Engineer: The target is phosphohistidine phosphatase, from bacteria, and its sequence is: MKKLILIRHAKSSWSNPLLDDFDRPLNKRGEKNAPFMAKVLNQKELKPDLIISSPAKRTKDTLNYFLDEFKDYKKKVRFDQSIYEAPYTNLLNVIKSVEKEYDTLFFIGHNPGINDLSDFLLNGFYKNIPTTGILKIDLDIDSWDEIEKGYGNLDFFLYPKMFICNLC
The starting binder is: QSRGRRRSESLSEEEQEFMREMFNWDPEDAAELMRLAEEIDKLEEKIGSSDDDGGGETADQKELDELYDKAMDIAERMAEEAEALRQQ

Structure prediction before any mutation:
């Protein structure tokens, strides 16, 4: 059983037009949502074997808030440039190359790649994953390279707004 | 699919139980959250964007971020109180 936790970076800032896209930091809303959603995820008591992240500023900032809750796992982080603003096929290729011995993977990336990857794995999810959205997909496989379209089973989808509108 | 962007999606019973266990429920805080959630819904519908990390900082977007800030302050407090009770 492989467990894939897809995490979209928290809301980023557009206030400084002189920054390259790669260097855009989180905005105030993102800085508040990231640590909250990290605490939410930590309550699921998941133990990542590997954490893969895009190296962009906004994904690194999001990752750092998650590592504050998952502090024993700081040495399990791997950055991969091919995730940055990439189509889902790049994300899939990165995931399929993960070593067989790793069972639980946190994966921090960008839309639309995260949306499209979830659609591919779930044979249609068709929901927008908002910033700091977290999607856990279970895969009944022995090796990551066995992933095919529709092999995922949705466990949970968590996002900041659901905790604002408690029972919406 | 822009139609799938609505925030009012139903929660499963397992999700509802997770939410209840995560928060120290206070009726006054819950009522304020519901009021803020309604304002957020109306403003998001007015904006009409399918993605919450879109470019630019319009007045409506700044107002939306302020509403989220207020709502998240309440949610954080409720969650911190529940966590503190579990740690006793």
């Amino acid at each position: 059983m492989k467990k894939l936790i897809l995490i979209r970076h928290a809301k980023s800032s557009w206030s400084n037009p002189l920054l390259d896209d790669f260097d855009r930091p989180l905005n105030k809303r993102g800085e508040k949502n990231a640590p909250f959603m990290a605490k939410v995820l930590n309550q699921k008591e998941l133990k990542p074997d590997l954490i893969i992240s895009s190296p962009a500023k906004r994904t690194k900032d999001t990752l750092n808030y998650f590592l504050d809750e998952f502090k024993d796992y700081k040495k399990k982080v791997r950055f991969d440039q091919s995730i940055y603003e990439a189509p889902y096929t790049n994300l899939l290729n990165v995931i399929k190359s993960v070593e067989k011995e790793y069972d639980t993977l946190f994966f921090i990336g960008h839309n639309p790649g995260i949306n499209d990857l979830s659609d591919f794995l779930l044979n249609g999810f068709y929901k927008n994953i908002p910033t700091t959205g977290i999607l856990k997909i279970d895969l009944d496989i022995d090796s990551w390279d066995e992933i095919e379209k529709g092999y995922g089973n949705l466990d949970f989808f968590l996002y900041p707004k659901m905790f604002i509108c408690n029972l919406c | 699919q822009s139609r799938g962007r609505r925030r009012s999606e139903s929660l499963s019973e397992e999700e509802q139980e997770f939410m209840r266990e995560m928060f120290n429920w206070d009726p006054e805080d819950a009522a304020e959250l519901m009021r803020l959630a309604e304002e957020i819904d109306k403003l998001e519908e007015k904006i009409g964007s399918s993605d919450d990390d879109g470019g630019g900082e319009t007045a409506d977007q700044k107002e939306l971020d302020e509403l989220y800030d207020k709502a998240m302050d309440i949610a954080e407090r409720m969650a911190e109180e529940a966590e503190a009770l579990r740690q006793q």
All the structures and outcomes here are computed, so a better or worse result means a predicted shift in binding, never a measured one.
The first variant makes two changes to the starting design: E44Q on helix 2 and E80Y on helix 3. What do those residues do beforehand, and how does the variant fare?

Analyst: In the parent, binder Glu44 forms a salt bridge with the target's Lys161, while Glu80 only grazes Lys39. The variant underperforms in silico, so the starting design stays the parent. Neither Gln44 nor Tyr80 holds a steady contact with the target. Glutamine is neutral and cannot pair with a lysine's charge, which probably contributes, but the two changes are not separated here.

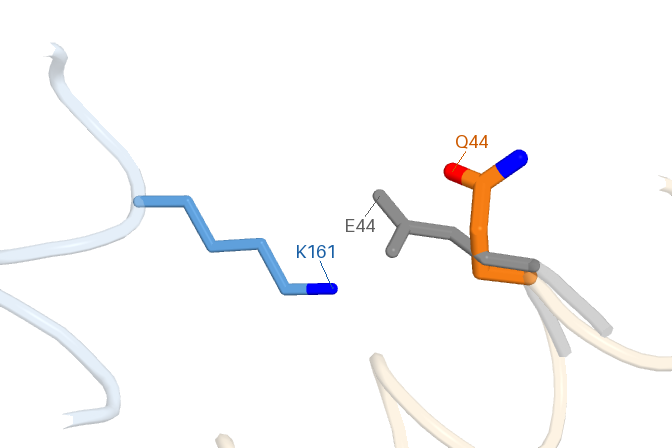
Close-up of E44Q beside the target's Lys161, with the old side chain in gray, the new one in orange and the target in blue. Each close-up shows one of several predicted models, with close polar atoms joined by dashes; some don't hold up in repeat predictions, and the text doesn't count them.

Engineer: The next variant combines L11Y, in the loop before helix 1, with A37G on helix 2. What is at stake?

Analyst: Leu11 lies lightly against the target's Met162, Asn166 and Leu167. Ala37 packs against Ile164 and Cys165. Together the changes are predicted to improve binding, and both are carried into the new parent. Tyr11 now hydrogen-bonds to the target's Tyr159 and packs against Met162, whereas Gly37 keeps only a faint touch on Ile164. A tyrosine can offer both an aromatic ring and a polar hydroxyl, so the gain may come from position 11, though no variant tests either change alone.

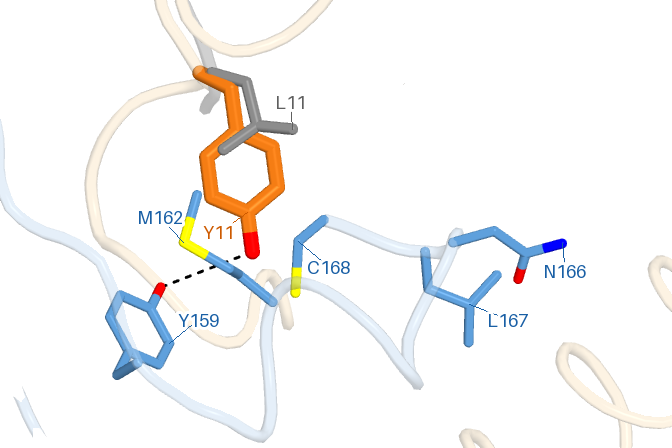
Close-up of L11Y with the target's Tyr159, Met162, Asn166, Leu167 and Cys168.

Engineer: With L11Y and A37G in the parent, the next variant changes two neighbors in the loop between helices 2 and 3: D51E and D52A. What do the aspartates do?

Analyst: Asp51 forms a salt bridge with the target's Arg8. Asp52 does far more: it has salt bridges to Arg8 and Arg29, side-chain hydrogen bonds to Thr131, packing against Pro130 and Thr131, and a backbone hydrogen bond to Lys11. The variant is predicted to impair binding severely, and the parent stands. Glu51 keeps the Arg8 salt bridge, but Ala52 retains only the backbone bond to Lys11. The modelled pose shifts, and neighboring Asp53 and Gly54 lose contacts too. Alanine has no charge to offer the arginines, which makes D52A the likelier culprit, though the pair is tested only together.

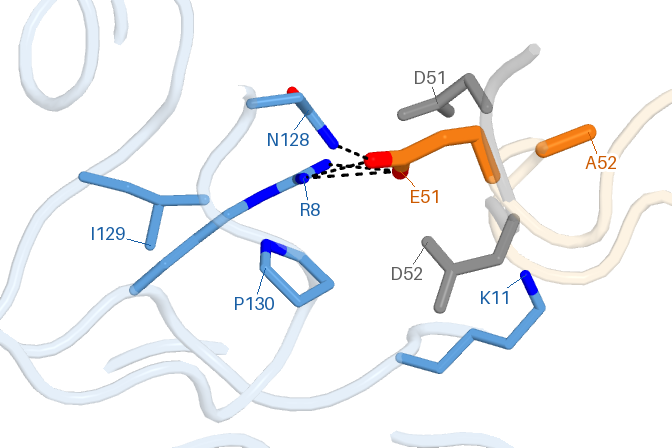
Close-up of D51E and D52A, with the old binder laid onto the new pose and the target's Arg8, Lys11, Asn128, Ile129 and Pro130 drawn.

Engineer: Now a single change near the start of helix 3, L64W. Does Leu64 have much of a role?

Analyst: Only a small one, a light touch on the target's Arg29. Even so, the variant underperforms by a wide margin in silico, and the parent is kept. Trp64 does pack against Arg29, and elsewhere Arg3 reaches Asn128 and Arg86 hydrogen-bonds to Gln43. Against that, Tyr11 loses its hydrogen bond to Tyr159, Asp51 its salt bridge to Arg8, and Asp52 its salt bridge to Arg29. The bulky indole may disturb the charged contacts around Arg29.

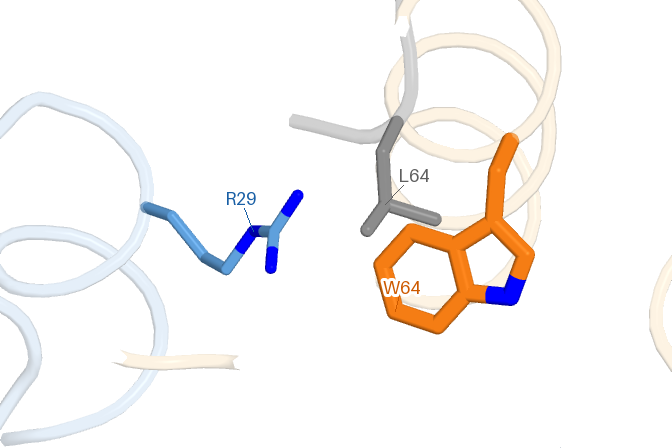
Close-up of L64W beside the target's Arg29.

Engineer: What about D51F on its own? That puts an aromatic ring where Asp51 pairs with the target's Arg8.

Analyst: This change is expected to hurt, so Asp51 remains. Phe51 makes a backbone hydrogen bond to Arg29, but its side chain cannot replace the lost charge pair. Asp53 picks up a salt bridge with Arg8, yet gives up its hydrogen bonds to Ser12 and its packing against Thr131. The likely problem is a nonpolar ring in a place that favors negative charge.

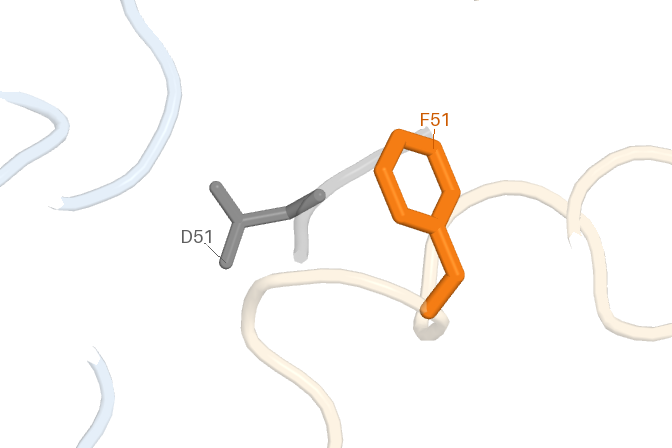
Close-up of D51F, with the old binder laid onto the new pose and no target residue close enough to be drawn.

Engineer: The next variant pairs L33I, on helix 2, with L64W on helix 3. What does Leu33 touch?

Analyst: Leu33 packs against the target's Ile164, and Leu64 again just brushes Arg29. The pair is predicted to impair binding badly, and neither change is kept. Ile33 still packs against Ile164, and Trp64 against Arg29. Asp51 gains packing on Pro130 and Tyr68 a hydrogen bond to Asn33, but the salt bridges from Asp51 to Arg8 and from Asp52 to Arg29 are gone. L64W alone gives a similarly large loss, so it probably accounts for much of this one; the effect of L33I stays unresolved.

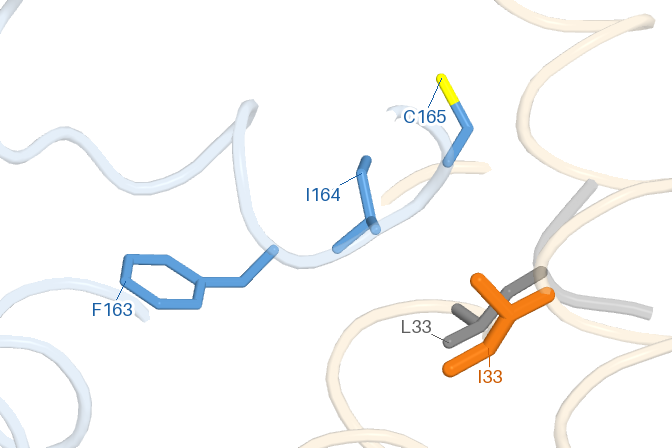
Close-up of L33I with the target's Phe163, Ile164 and Cys165.

Engineer: Another double: M19W on helix 1 and D52I in the loop. What are the starting contacts?

Analyst: Met19 packs against the target's Met162 and Phe163. Asp52 has its salt bridges to Arg8 and Arg29 and its contacts with Lys11, Pro130 and Thr131. The variant underperforms in silico, and the parent is unchanged. Trp19 spreads over a much wider surface, including Val40, Leu158 and Leu167, but Ile52 barely reaches Lys11. The pose shifts, Phe18 loses its packing on Val40 and Phe163, and Tyr11 loses its bond to Tyr159. Isoleucine cannot pair with arginine, a plausible reason for the loss, though M19W is not tested separately.

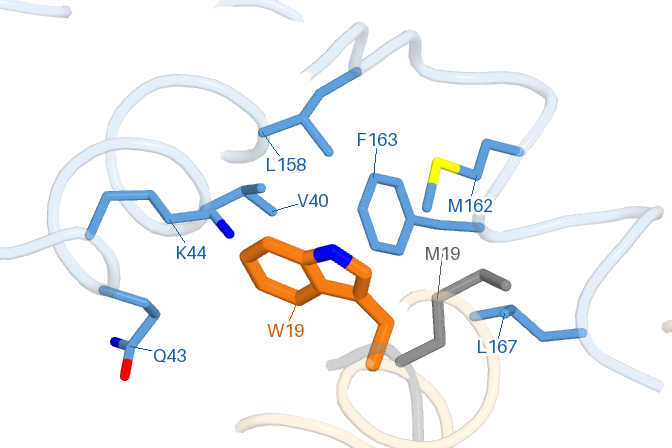
Close-up of M19W with the target's Val40, Gln43, Lys44, Leu158, Met162, Phe163 and Leu167.

Engineer: Further along that loop, the next variant carries D53W and G54Y. What do Asp53 and Gly54 contribute?

Analyst: Asp53's side chain hydrogen-bonds to the target's Ser12, its backbone bonds to Trp14, and it packs against Thr131. Gly54 adds another backbone hydrogen bond to Trp14. The variant is expected to hurt binding greatly, so both residues stay. Trp53 scarcely touches Lys11 and Trp14, while Tyr54 packs against Trp14. Next door, Asp52 loses its bond to Lys11, its salt bridge to Arg29 and its packing on Pro130. Two large aromatics probably fit poorly in a loop held by small, polar contacts, but their separate shares are unknown.

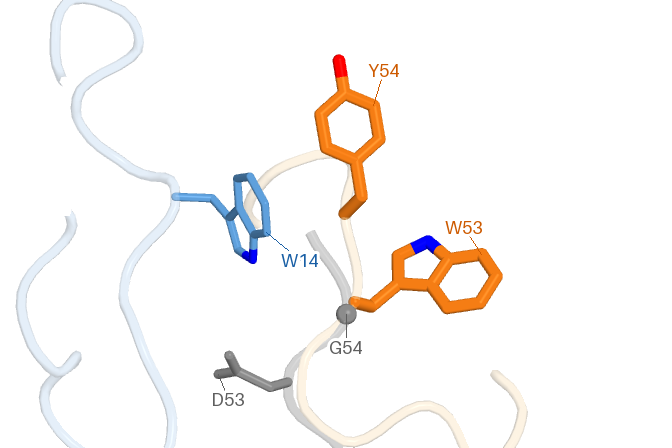
Close-up of D53W and G54Y, with the old binder laid onto the new pose and the target's Trp14 drawn.

Engineer: Then consider D53Y alone, with Gly54 left in place. Could a tyrosine hydroxyl stand in for the aspartate's hydrogen bonds to Ser12?

Analyst: Not in the model: this variant also falls far below the parent in silico, and Asp53 is retained. Tyr53 keeps the backbone hydrogen bond to Trp14 but loses the contacts with Ser12 and Thr131. Asp52 again loses its bond to Lys11, its Arg29 salt bridge and its packing on Pro130. Tyrosine is larger than aspartate and lacks its charge, and either difference could be responsible.

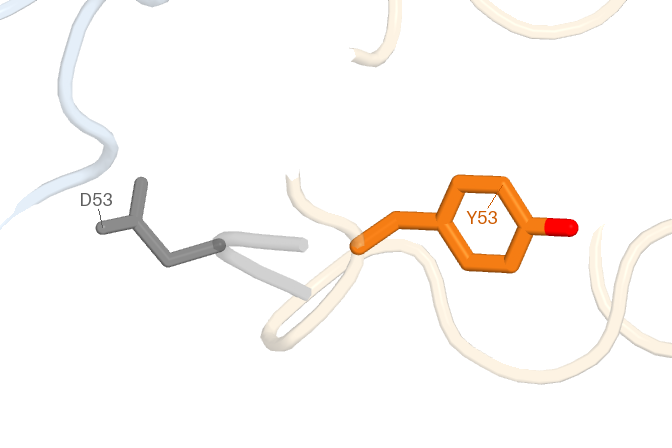
Close-up of D53Y, with the old binder laid onto the new pose and no target residue close enough to be drawn.

Engineer: Two more changes in this loop: G55Q and E57G. Which contacts are involved?

Analyst: Gly55 only skims the target's Trp14. Glu57 packs against Trp14 and Ser15, and its side chain hydrogen-bonds to the backbone of Trp14. The variant is predicted to impair binding, and the parent holds. Gln55 now packs against Trp14, but Gly57 has no steady contact, and Asp65 loses a hydrogen bond to Asn27. Glycine has no side chain to replace what Glu57 supplies, a reasonable explanation, although G55Q cannot be ruled out.

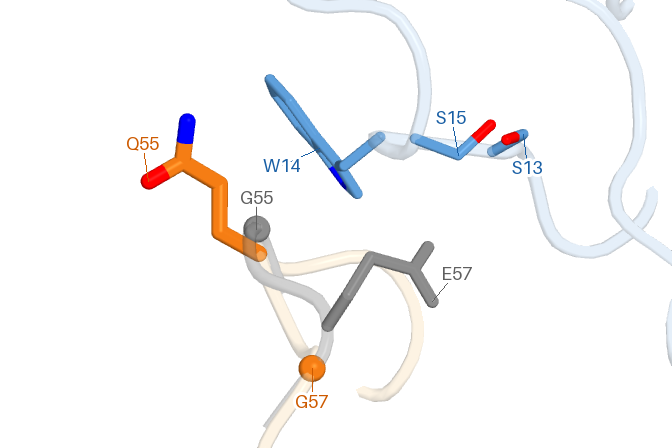
Close-up of G55Q and E57G with the target's Ser13, Trp14 and Ser15.

Engineer: Next is E9P, in the loop before helix 1. Does Glu9 touch the target?

Analyst: It has no steady contact. The variant performs on a par with the parent in silico, so the change is not carried forward. Pro9 makes no steady contact either, which fits a position that sits outside the working interface.

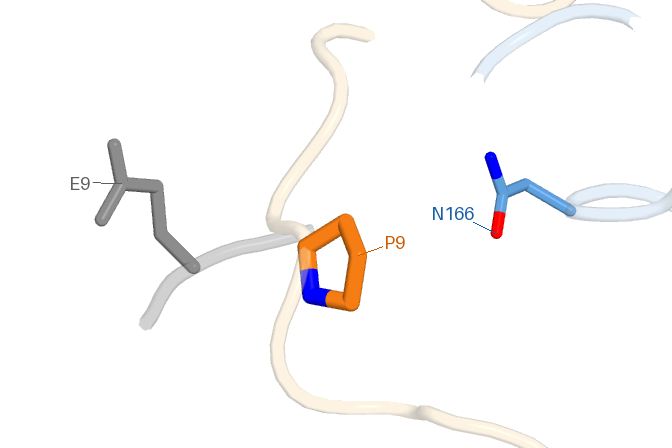
Close-up of E9P, with the old binder laid onto the new pose and the target's Asn166 drawn.

Engineer: And E15D, on helix 1? It keeps the charge but shortens the side chain.

Analyst: Glu15 packs against the target's Met162. Predicted binding is essentially unchanged, and the parent keeps its glutamate. Asp15 no longer reaches Met162, presumably because it is shorter, and Tyr11 loses its hydrogen bond to Tyr159. The contacts alone don't explain why those losses carry no predicted cost.

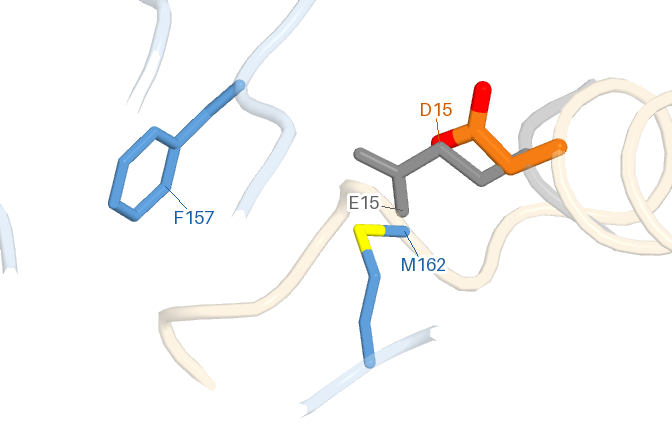
Close-up of E15D with the target's Phe157 and Met162.

Engineer: The next variant returns to helix 2 with a single change, E44I. Glu44 pairs with the target's Lys161; what does isoleucine do there?

Analyst: It is expected to hurt, and Glu44 stays. Ile44 packs against Lys161 but the salt bridge is gone. New contacts from Asp53 to Lys11 and from Asp69 to Lys32 don't make up for it. The likely reason is that a nonpolar side chain cannot satisfy the lysine's positive charge.

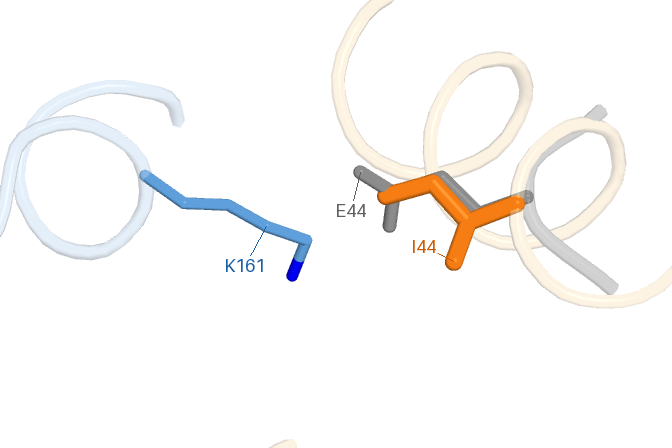
Close-up of E44I beside the target's Lys161.

Engineer: On helix 3, E76M swaps a charged side chain for a nonpolar one. What does Glu76 do in the parent?

Analyst: Rather little: it lightly touches the target's Lys32 and Phe36. The variant outperforms the parent in silico, and E76M joins L11Y and A37G in the new parent. Met76 packs against Pro35, Phe36 and the side of Lys39. Nearby, Asp69 and Asp73 pack against Lys32, and Glu83 forms a salt bridge with Lys39. Methionine's flexible, nonpolar chain probably suits Phe36 and Pro35 better than a carboxylate does.

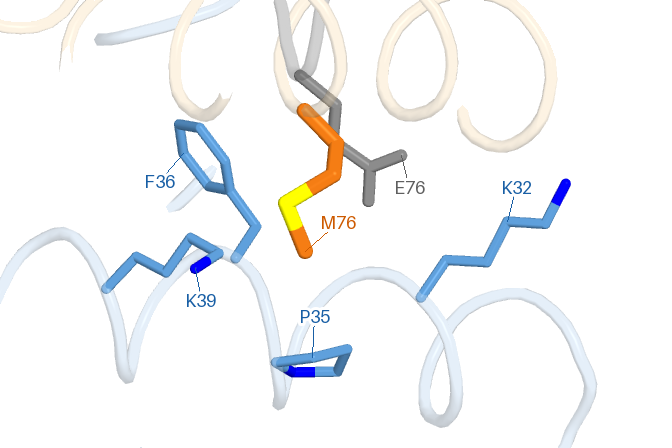
Close-up of E76M with the target's Lys32, Pro35, Phe36 and Lys39.

Engineer: From that parent, the next variant makes D69A, also on helix 3. Asp69 packs against the target's Lys32 and forms a salt bridge with it. What follows from removing the charge?

Analyst: The change is predicted to improve binding, so the parent now holds L11Y, A37G, E76M and D69A. Ala69 packs against Lys28 instead. Asp65 gains a salt bridge with Lys11, Met34 packs against Asn166, and Ile40 packs against Ile164. Losing a salt bridge would normally look costly; here Asp73 still pairs with Lys32, which may make Asp69's charge dispensable.

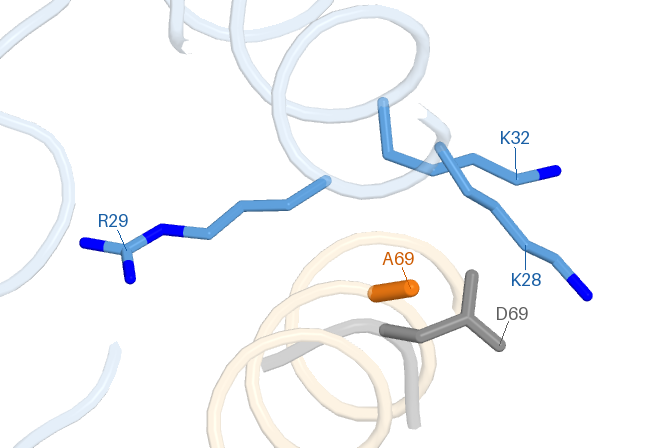
Close-up of D69A with the target's Lys28, Arg29 and Lys32.

Engineer: Now F23M, in the loop just after helix 1. What does Phe23 hold?

Analyst: It packs against the target's Phe36 and Phe163. The variant is predicted to bind about as well as the parent, and Phe23 is kept. Met23 packs against the same two phenylalanines; Met22 gains contact with Lys39, while Met34 loses Asn166. Both side chains are large and nonpolar, which likely explains the even result.

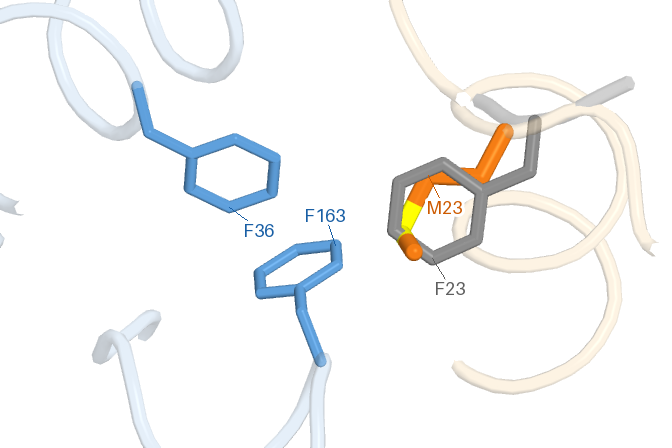
Close-up of F23M with the target's Phe36 and Phe163.

Engineer: The next variant joins D26S, in the loop between helices 1 and 2, to D51F. Does Asp26 do anything at the interface?

Analyst: Asp26 has no steady target contact, while Asp51 still pairs with Arg8. The variant underperforms in silico and neither change is kept. Ser26 makes no steady contact, and Phe51 barely meets Lys11. Asp52 also loses its packing on Pro130 and its side-chain contacts with Thr131. The lost charge at 51 is the likelier cause, since D51F alone is also predicted to hurt.

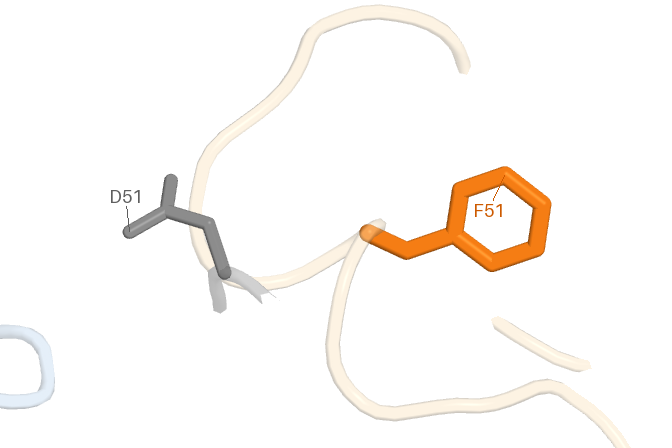
Close-up of D51F, with the old binder laid onto the new pose and no target residue close enough to be drawn.

Engineer: Next, A79Y on helix 3. Ala79 only brushes the target's Phe36 and Lys39, so what does a large aromatic do?

Analyst: It is predicted to impair binding, and Ala79 remains. Tyr79 packs against Phe36, Val40 and Gln43, Glu15 gains a salt bridge with Lys44, and Phe23 and Glu80 gain packing too. But Phe18 loses its contacts with Val40, Gln43 and Lys44. The bulky ring seems to take over surface that Phe18 already uses well.

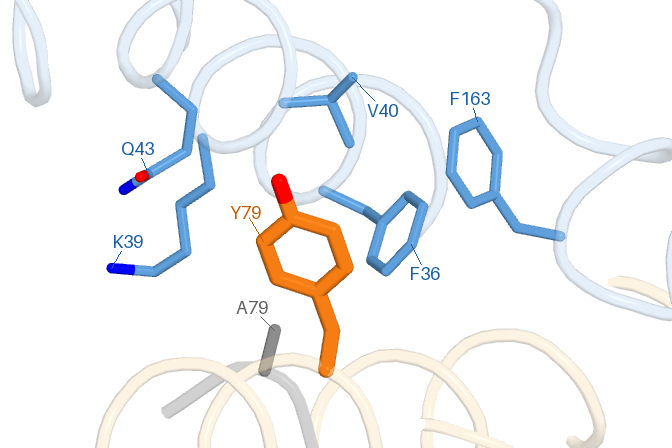
Close-up of A79Y with the target's Phe36, Lys39, Val40, Gln43 and Phe163.

Engineer: Which design stands at the end, and how does it compare with the start?

Analyst: The best is the parent carrying L11Y, A37G, E76M and D69A. It is predicted to bind far better than the starting design, and its modelled interface is confident. Its sequence is: QSRGRRRSESYSEEEQEFMREMFNWDPEDAAELMRLGEEIDKLEEKIGSSDDDGGGETADQKELDELYAKAMDIAMRMAEEAEALRQQ

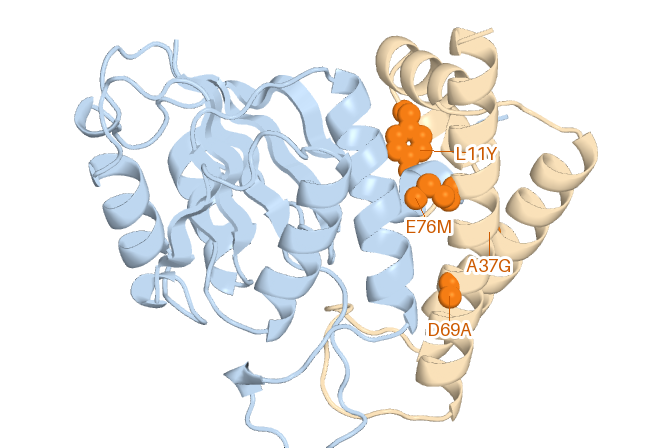
The whole final complex, with the target in pale blue, the binder in pale orange and the side chains that differ from the start as orange spheres.

Engineer: What, then, does this target want from a binder?

Analyst: The predictions favor an acidic loop between helices 2 and 3, facing the target's Arg8, Lys11 and Arg29. Asp51 and Asp53 should stay aspartate rather than become aromatic. Asp52 makes the richest set of contacts, and both variants that replace it fare worse, though each carries a second change. Gly54 and Glu57 also look worth keeping, with the same caveat.

On helix 2, position 44 needs a negative charge for Lys161: isoleucine alone hurts in silico, and glutamine does so alongside another change.

The patch around Phe36, Val40 and Phe163 wants nonpolar side chains. Phe18 and Met22 supply them, position 23 accepts phenylalanine or methionine, and Met76 extends the packing to Pro35. Tyr11 appears to suit Tyr159 and Met162, but its benefit is not separated from that of A37G.

Charge is not helpful everywhere. Alanine is favored at 69, where Asp73 still covers Lys32. Bulk needs care too: tryptophan at 64 and tyrosine at 79 both gain local packing, yet are predicted to hurt as contacts elsewhere disappear. So the predictions favor judging a change by what the whole interface keeps, not only by what the new side chain touches.